Substitutions in a nanobody designed against UPF0102 protein FB476_2146

The target was the bacterial UPF0102 protein FB476_2146, modelled with the sequence: MGTGMPWRQARAVGDRGEELACAHLEALGWQVVDRNWRCREGEIDVVARDPDGELVFVEVKTRRSTRLGGPLEAVGHAKARRLRVLAWAWQAAHEVRPGRFRIDLVAVLAPPDGEPRLEHLEAVA

The starting binder was a nanobody (VHH) of 119 residues: EVQLVESGGGLVQPGGSLRLSCAASGFIFEDFVFSWVRQAPGKGLEWVATIIQLVNFTDYVDSVKGRFTISRDNAKKSLYLQMNSLRAEDTAVYYCAKLDPYDFEIDSRGQGTLVTVSS

Predicted structure:
């Protein structure tokens, strides 16, 4: 049985997860250049540059109630396509010329009363 | 099998116009980025224009800006290059190229179509 208002808790967990993801990227020496960018095609969670200057679009997945050890879902073909189109759209809006980029996944398990855990998977799409 | 077939080249006088076509097959046309590149006699490949239609983006090498227009027709699975105000230095073999969607390097290209601009 659910308790309280799970959608508010899920939103708060998502917000904390994104902040944890950005802190992780910054600790690696990346520069976060945009967050929660929206366009006609959807939303990008994080846009960053890694230490080599490569543009990286980061999908952040945050969970609260699932035990660590559940399988990370592979990025399916349809999701990969949407992320590519979003990456192209961001570049068209912010760059002189679109160029090389990568799509990463940061999976965050952020329980409300425990230590968060984080996995960073590079080039997932 | 991926196929790209260019057509529309020919001999034209300076100041003239040509429209190049590229027919694509063997892949999901809408999922890729496309460019025109050209190779003048004795020279390397030169990038001419790129289109990412899903995000309304086009770009051109400076020497052709205002004279050339890249476009595509998803229903016909075709890429086009409208070339106006042609100059002798535009003489080249023109290739349409399917680009890798992540690094924008050429995945494949066609056989090319020759454009000769001469009196």
């Amino acid at each position: 049985m659910g308790t309280g208002m799970p959608w508010r808790q899920a939103r708060a967990v998502g917000d904390r997860g994104e902040e944890l993801a950005c802190a992780h990227l910054e600790a690696l020496g990346w520069q976060v250049v945009d967050r929660n960018w929206r366009c006609r095609e959807g939303e990008i969670d994080v846009v960053a540059r890694d230490p080599d200057g490569e543009l990286v679009f980061v999908e952040v997945k945050t969970r609260r109630s699932t035990r660590l050890g559940g399988p990370l879902e592979a990025v399916g073909h349809a999701k990969a396509r949407r992320l590519r189109v979003l990456a192209w759209a961001w570049q068209a809006a912010h760059e002189v010329r679109p160029g090389r980029f990568r799509i990463d996944l940061v999976a965050v398990l952020a329980p409300p009363d425990g230590e968060p855990r984080l996995e960073h998977l590079e080039a997932v799409a | 099998e991926v196929q790209l077939v260019e057509s529309g080249g020919g001999l034209v006088q300076p100041g003239g116009s040509l429209r190049l076509s590229c027919a694509a097959s063997g892949f999901i046309f809408e999922d890729f980025v496309f460019s025109w590149v050209r190779q003048a006699p004795g020279k390397g490949l030169e990038w001419v224009a790129t289109i990412i239609q899903l995000v309304n983006f086009t770009d051109y090498v400076d020497s052709v800006k205002g004279r050339f227009t890249i476009s595509r027709d998803n229903a016909k699975k075709s890429l086009y290059l409208q070339m106006n105000s042609l100059r002798a230095e535009d003489t080249a073999v023109y290739y349409c190229a399917k680009l890798d969607p992540y690094d924008f390097e050429i995945d494949s290209r066609g056989q090319g179509t020759l454009v000769t601009v001469s009196s």

The site comprised a target helix bearing Arg81, Arg84, Val85, Trp88, Ala89 and Ala92, the loop from Val96 to Phe101, and the nearby Ile103 and Ala125. It thus combined a hydrophobic patch with several arginines. In the starting design, all three complementarity-determining regions (CDRs) met at target Trp88, while binder Asp31 and Asp59 formed salt bridges with target Arg81 and Arg97, respectively. Residues are numbered sequentially along each chain, without an antibody numbering scheme.

All structures were computed, and every effect on binding was a prediction from the modelled interface rather than a measurement. Each candidate was made from, and ranked against, the best design up to that point, termed the baseline.

(1) The substitution D103W replaced a CDR3 aspartate that lay against target Arg100. On assessment, the candidate was predicted to underperform the baseline by a wide margin. It could not be placed reliably on the target, so its contacts were unknown. The large indole may have been too bulky for this part of the loop.

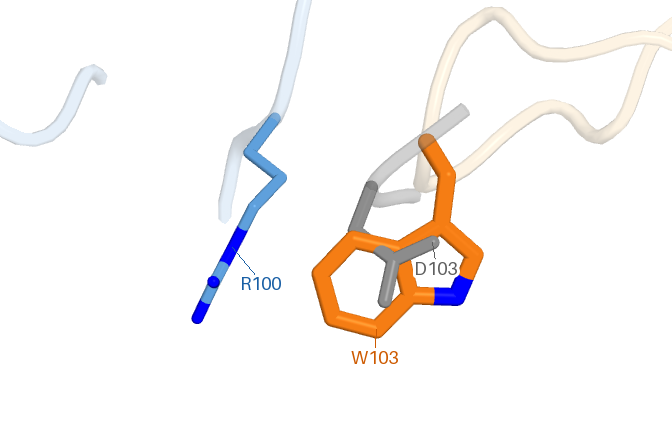
D103W is shown beside target Arg100, with the old side chain in gray, the new one in orange and the target in blue. In every panel, a dashed line is a polar contact in that particular model; the text goes by what most predictions agree on, which may be fewer bonds.

(2) The binder was changed by F104H, at a CDR3 position that contacted target Trp88, Pro98, Gly99 and Phe101. A severe impairment of predicted binding followed, and no dependable pose emerged. Histidine retains a flat ring but is smaller and more polar than phenylalanine, which probably suited this largely nonpolar surface poorly.

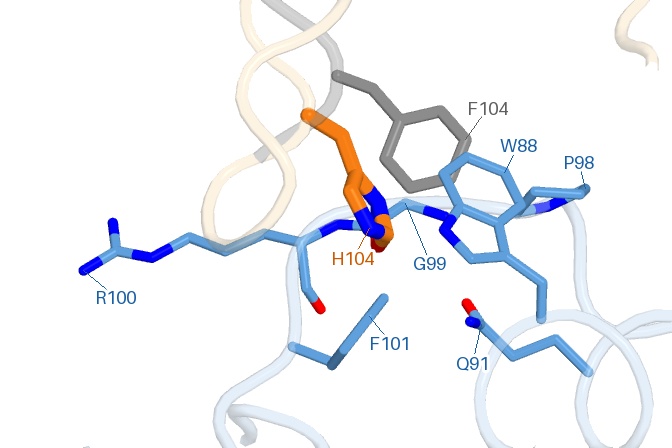
F104H is shown with target Trp88, Gln91 and Pro98 through Phe101.

(3) In CDR1, D31V replaced the aspartate that rested on target Arg81 and formed a salt bridge with it. With this substitution, the complex was expected to form far less readily. Its geometry was uncertain, but valine cannot pair with a positive charge, and loss of the salt bridge was a plausible cause.

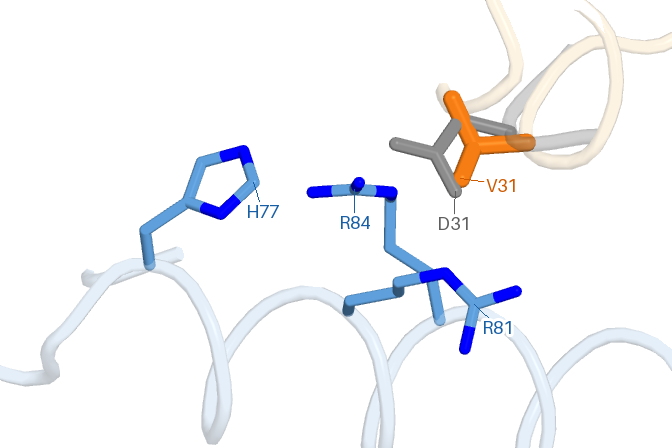
D31V is laid onto the earlier design's pose, with target His77, Arg81 and Arg84.

(4) Y102L altered a CDR3 tyrosine that touched target Arg84, Phe101, Ile103 and Ala125. This residue also made a backbone-to-backbone hydrogen bond with Phe101 and a hydrogen bond to the backbone of Ala125. In the computational screen, the substitution was predicted to weaken binding greatly, and the binder's position was unresolved. Leucine is hydrophobic but presumably lacked the reach and flat face needed to span these residues.

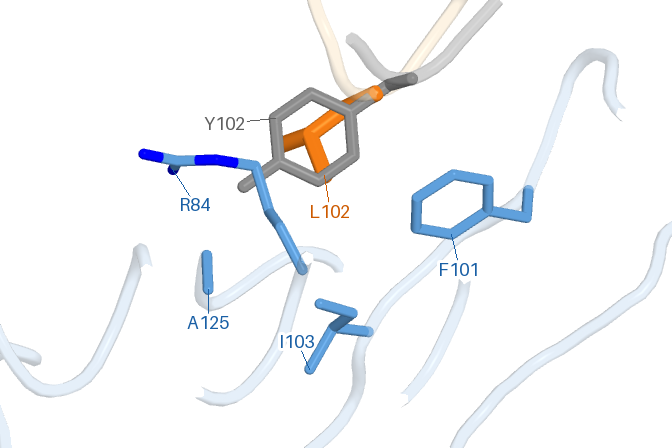
Y102L is shown with target Arg84, Phe101, Ile103 and Ala125.

(5) V55T exchanged a CDR2 valine seated on target Trp88 and Ala89. Judged against the baseline, it conferred sharply diminished predicted binding, with no well-defined complex. Threonine has nearly the shape of valine, so the likely penalty was a hydroxyl in place of a methyl group against a hydrophobic helix face.

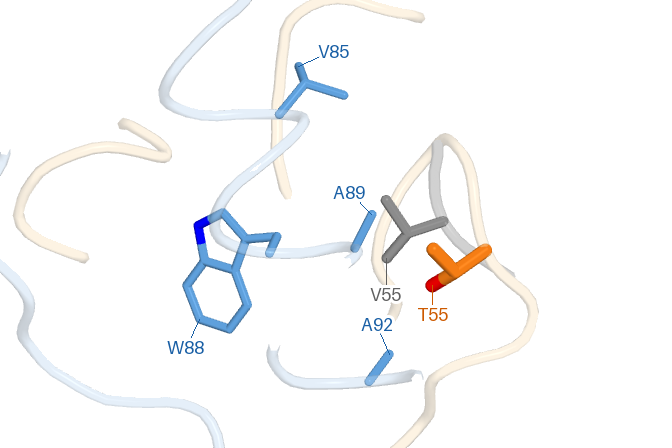
V55T is shown with target Val85, Trp88, Ala89 and Ala92.

(6) Y102G removed the binder side chain that spanned target Arg84, Phe101, Ile103 and Ala125. This candidate fell far short of the baseline in the prediction, and its contacts could not be established. Glycine can still make backbone hydrogen bonds, but it probably gave up the ring's packing while making CDR3 more flexible.

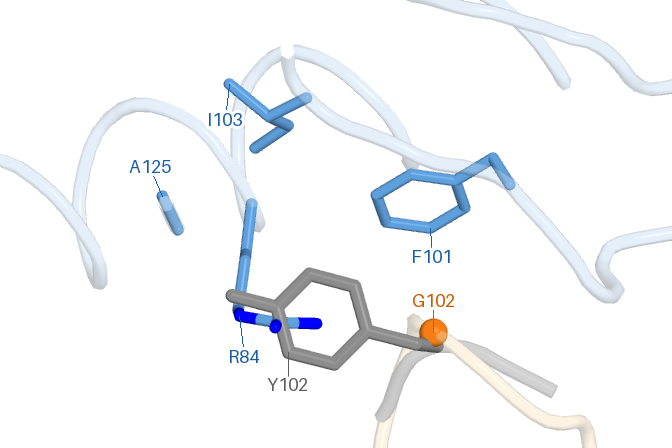
Y102G is shown among target Arg84, Phe101, Ile103 and Ala125.

(7) The binder was changed by D103T, which put a small neutral residue in place of the aspartate adjoining target Arg100. The result was an enhancement of predicted binding, and the candidate became the baseline. Thr103 kept the contact with Arg100, and binder Glu105 gained a salt bridge to the same arginine. Removing one carboxylate may have freed its neighbour to pair with the target, and the branched threonine may also have favored an extended backbone.

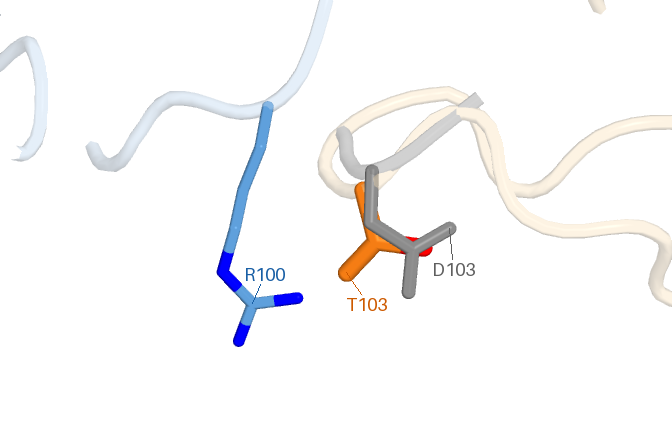
D103T is shown beside target Arg100.

(8) V55Y introduced an aromatic ring where the binder's valine met target Trp88 and Ala89. The complex was predicted to form much less readily, and no trustworthy arrangement was obtained. The space against the helix was probably too confined for tyrosine.

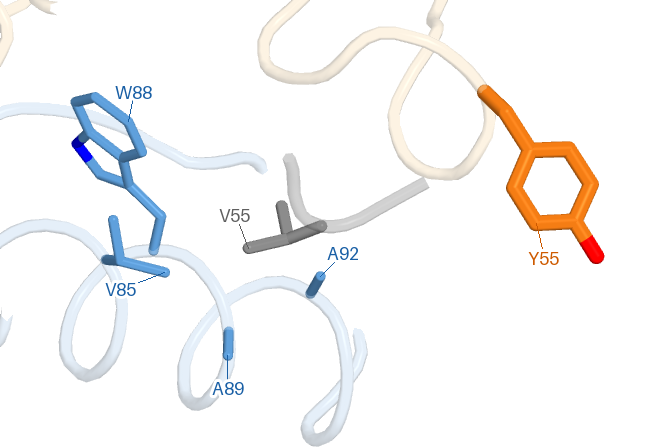
V55Y is laid onto the earlier design's pose, with target Val85, Trp88, Ala89 and Ala92.

(9) Y102F removed the hydroxyl from binder Tyr102, which in this baseline contacted target Arg84, Phe101, Ile103 and Ala125 and shared a backbone hydrogen bond with Phe101. The screen predicted weaker binding. Phenylalanine preserved all these interactions, so the contacts did not explain the decline. The loss was milder than those with leucine or glycine on the earlier baseline, suggesting that the ring did much of the work and the hydroxyl added to it.

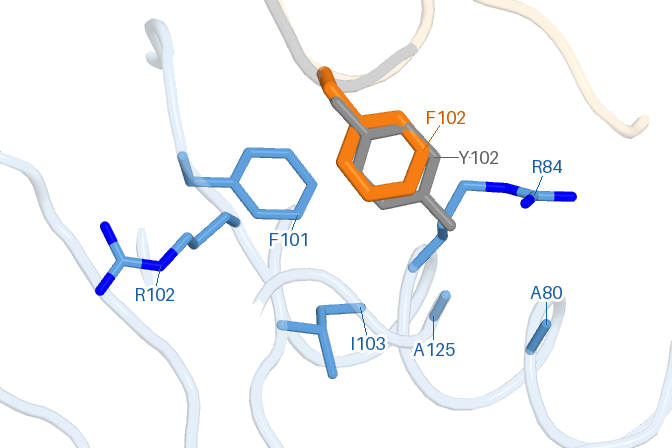
Y102F is shown with target Ala80, Arg84, Phe101, Arg102, Ile103 and Ala125.

(10) V55I added one carbon to the binder side chain lying on target Trp88 and Ala89. Relative to the baseline, it conferred improved predicted binding and was carried forward with D103T. Ile55 touched the same two residues. Elsewhere, binder Phe57 gained contact with target Arg97, and target Arg84 gained a hydrogen bond with binder Tyr102 while losing a salt bridge with binder Asp31. Isoleucine plausibly filled the space more completely, without the polarity of threonine or the bulk of tyrosine.

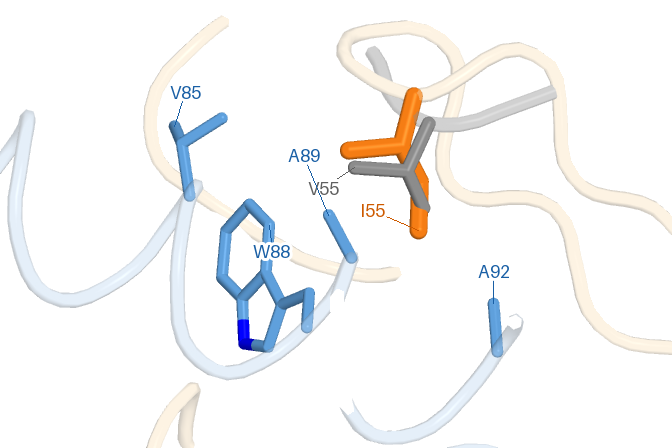
V55I is shown with target Val85, Trp88, Ala89 and Ala92.

(11) L54Y replaced the adjacent CDR2 leucine, which rested on target Val85. When assessed, the candidate was predicted to perform far below the baseline. Tyr54 still reached Val85, and the salt bridge from binder Asp31 to target Arg84 returned, but binder Phe57 lost contact with target Arg97. The larger ring may have disturbed the seating of CDR2, although these modest changes hardly accounted for so large a loss.

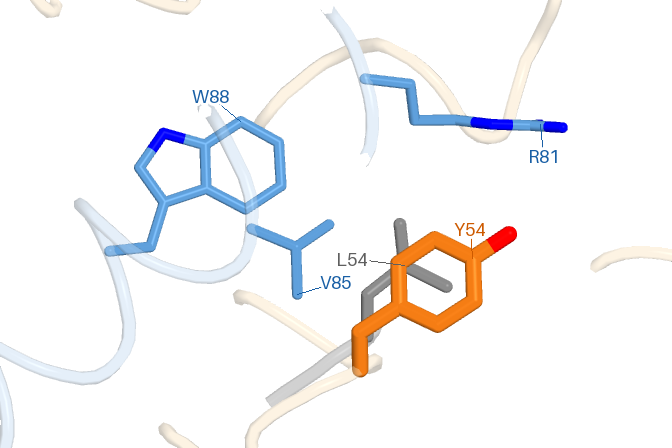
L54Y is shown with target Arg81, Val85 and Trp88.

(12) The binder was changed by F32A, truncating a CDR1 phenylalanine that had no persistent contact with the target. Predicted binding was enhanced, and the substitution joined D103T/V55I in the baseline. Ala32 likewise made no lasting contact, but binder Leu54 now also touched target Trp88. The benefit was presumably indirect, perhaps because the neighbouring loops could settle differently once the ring was gone.

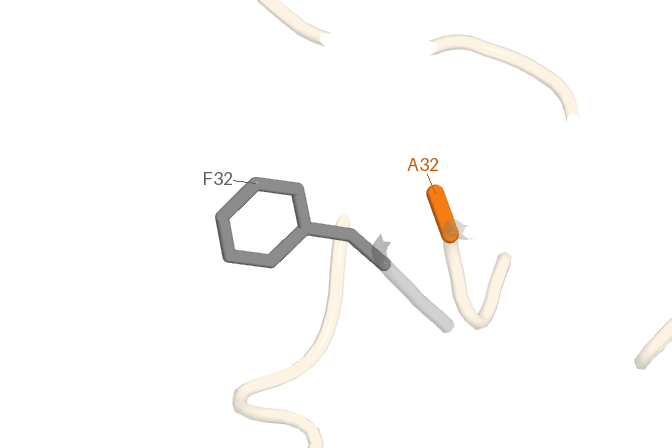
F32A is shown with no target residue close enough to be drawn.

(13) P101W replaced a CDR3 proline that lay against target Arg84 and Trp88 and hydrogen-bonded to Trp88 through its backbone. After this substitution, the complex was expected to form far less readily. Binder Trp101 touched both residues, but the hydrogen bond was lost. Accommodating the indole, without the constraint of the proline ring, probably distorted the local backbone.

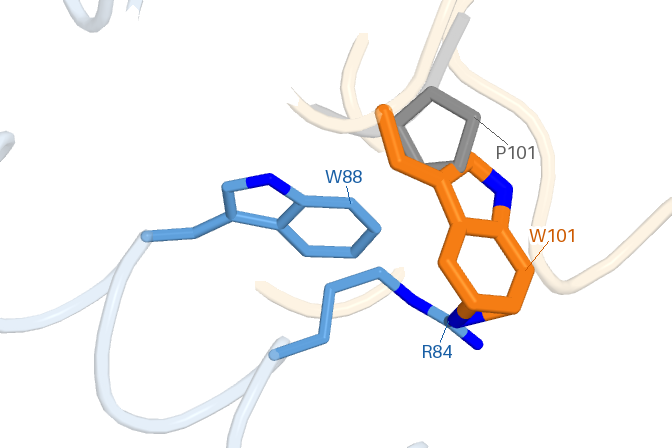
P101W is shown with target Arg84 and Trp88.

(14) D31I removed the binder carboxylate that contacted and paired with target Arg81. In the screen, it was predicted to weaken binding severely. Ile31 made no consistent contact with the target, and the binder shifted its pose. Together with D31V, this suggested that the charge pair helped to position the nanobody in a way that a branched hydrophobic residue could not.

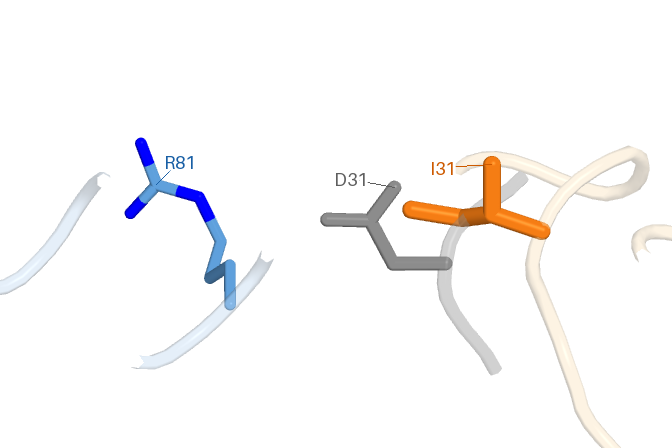
D31I is shown with target Arg81.

(15) P101I substituted an aliphatic side chain for the binder proline that touched target Arg84 and Trp88 and bonded to the latter through its backbone. Compared with the baseline, it gave diminished predicted binding, although Ile101 retained those interactions. Binder Leu54 gained contact with target Arg81, and binder Tyr102 traded its hydrogen bond to target Arg84 for one to the backbone of target Ala125. Proline may therefore have served chiefly to fix the shape of the loop, which isoleucine disturbed less than tryptophan did.

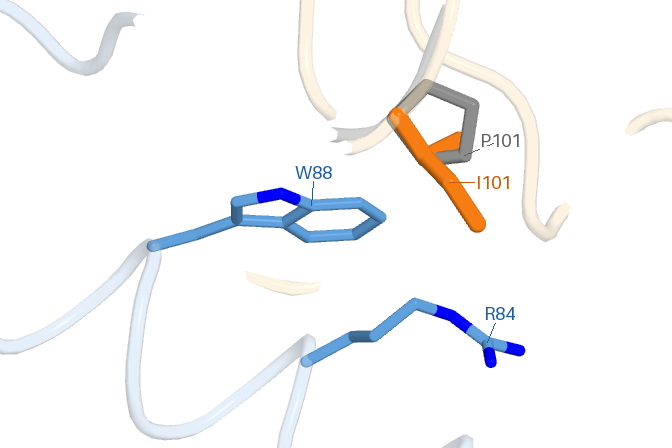
P101I is shown beside target Arg84 and Trp88.

(16) T103P replaced the binder threonine lying against target Arg100. The candidate was predicted to underperform the baseline greatly, and its placement remained uncertain. Proline restricts backbone angles and lacks an amide hydrogen, either of which could have disrupted the stretch between binder Tyr102 and Phe104.

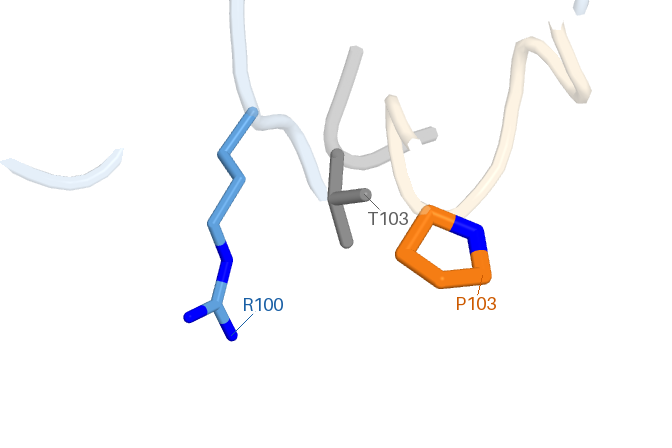
T103P is shown with target Arg100.

(17) The binder was changed by Y102D. Its tyrosine had contacted target Arg84, Phe101, Ile103 and Ala125, with hydrogen bonds to Arg84 and the Phe101 backbone. A large impairment of predicted binding followed. Asp102 kept the backbone bond and formed a salt bridge with Arg84, but the ring's packing was lost entirely. The new charge pair apparently could not compensate for that surface.

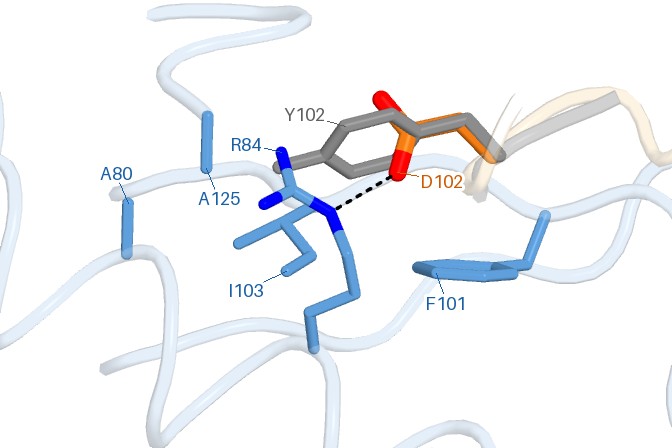
Y102D is shown with target Ala80, Arg84, Phe101, Ile103 and Ala125.

(18) F57Y added a hydroxyl to the CDR2 ring that lay on target Ala92, Arg97 and Pro98. The complex was predicted to form about as readily as before, and the baseline was retained. Tyr57 contacted Ala92 and Pro98 but no longer Arg97, suggesting that the first two contacts mattered more and that either ring could supply them.

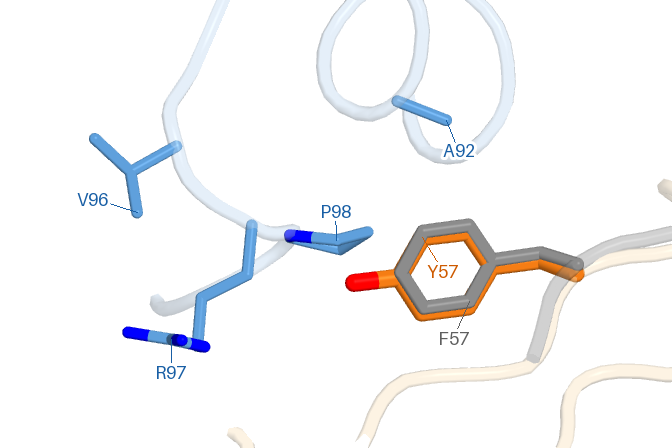
F57Y is shown with target Ala92, Val96, Arg97 and Pro98.

The highest-ranked design in the series was F32A/V55I/D103T, with the sequence: EVQLVESGGGLVQPGGSLRLSCAASGFIFEDAVFSWVRQAPGKGLEWVATIIQLINFTDYVDSVKGRFTISRDNAKKSLYLQMNSLRAEDTAVYYCAKLDPYTFEIDSRGQGTLVTVSS

It was predicted to bind far better than the starting design, and its interface was modelled with confidence.

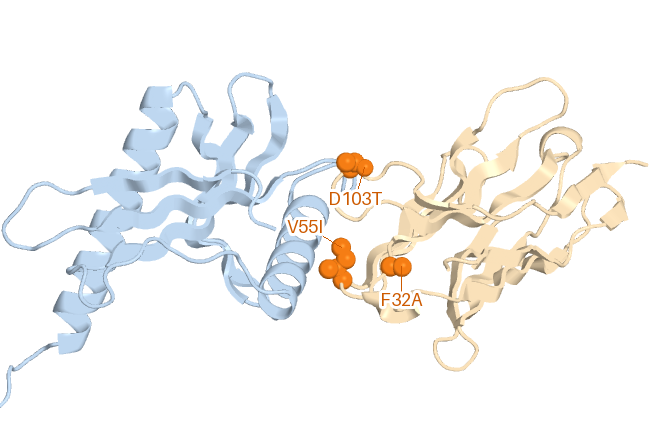
The whole final complex is shown with the target in pale blue, the binder in pale orange and the side chains of F32A/V55I/D103T as orange spheres.

Overall, the predictions favored close hydrophobic packing around target Trp88, which binder Val33, Ile52, Leu54, Ile55, Pro101 and Phe104 all contacted. Size and polarity both mattered there. Isoleucine was the best residue tried at binder position 55, leucine was preferred to tyrosine at 54, and phenylalanine to histidine at 104. In CDR3, the predictions also favored proline at 101, a compact threonine at 103, and tyrosine at 102, which combined broad packing with hydrogen bonds to target Arg84 and Phe101. Binder position 57 accepted phenylalanine or tyrosine, and alanine was preferred to phenylalanine at 32 despite making no lasting contact.

Around this core, the favored design kept acidic residues opposite target arginines, with binder Asp31 facing Arg81 and binder Asp59 facing Arg97. The latter arginine also touched binder Trp47, but binder positions 33, 47, 52 and 59 were never varied, so their roles rested on modelled contacts alone. The predictions argued against a branched hydrophobic residue at binder position 31, a polar one at 55 or 104, bulky aromatics at 54, 55, 101 or 103, proline at 103, and loss of the aromatic ring at 102, even in exchange for a salt bridge.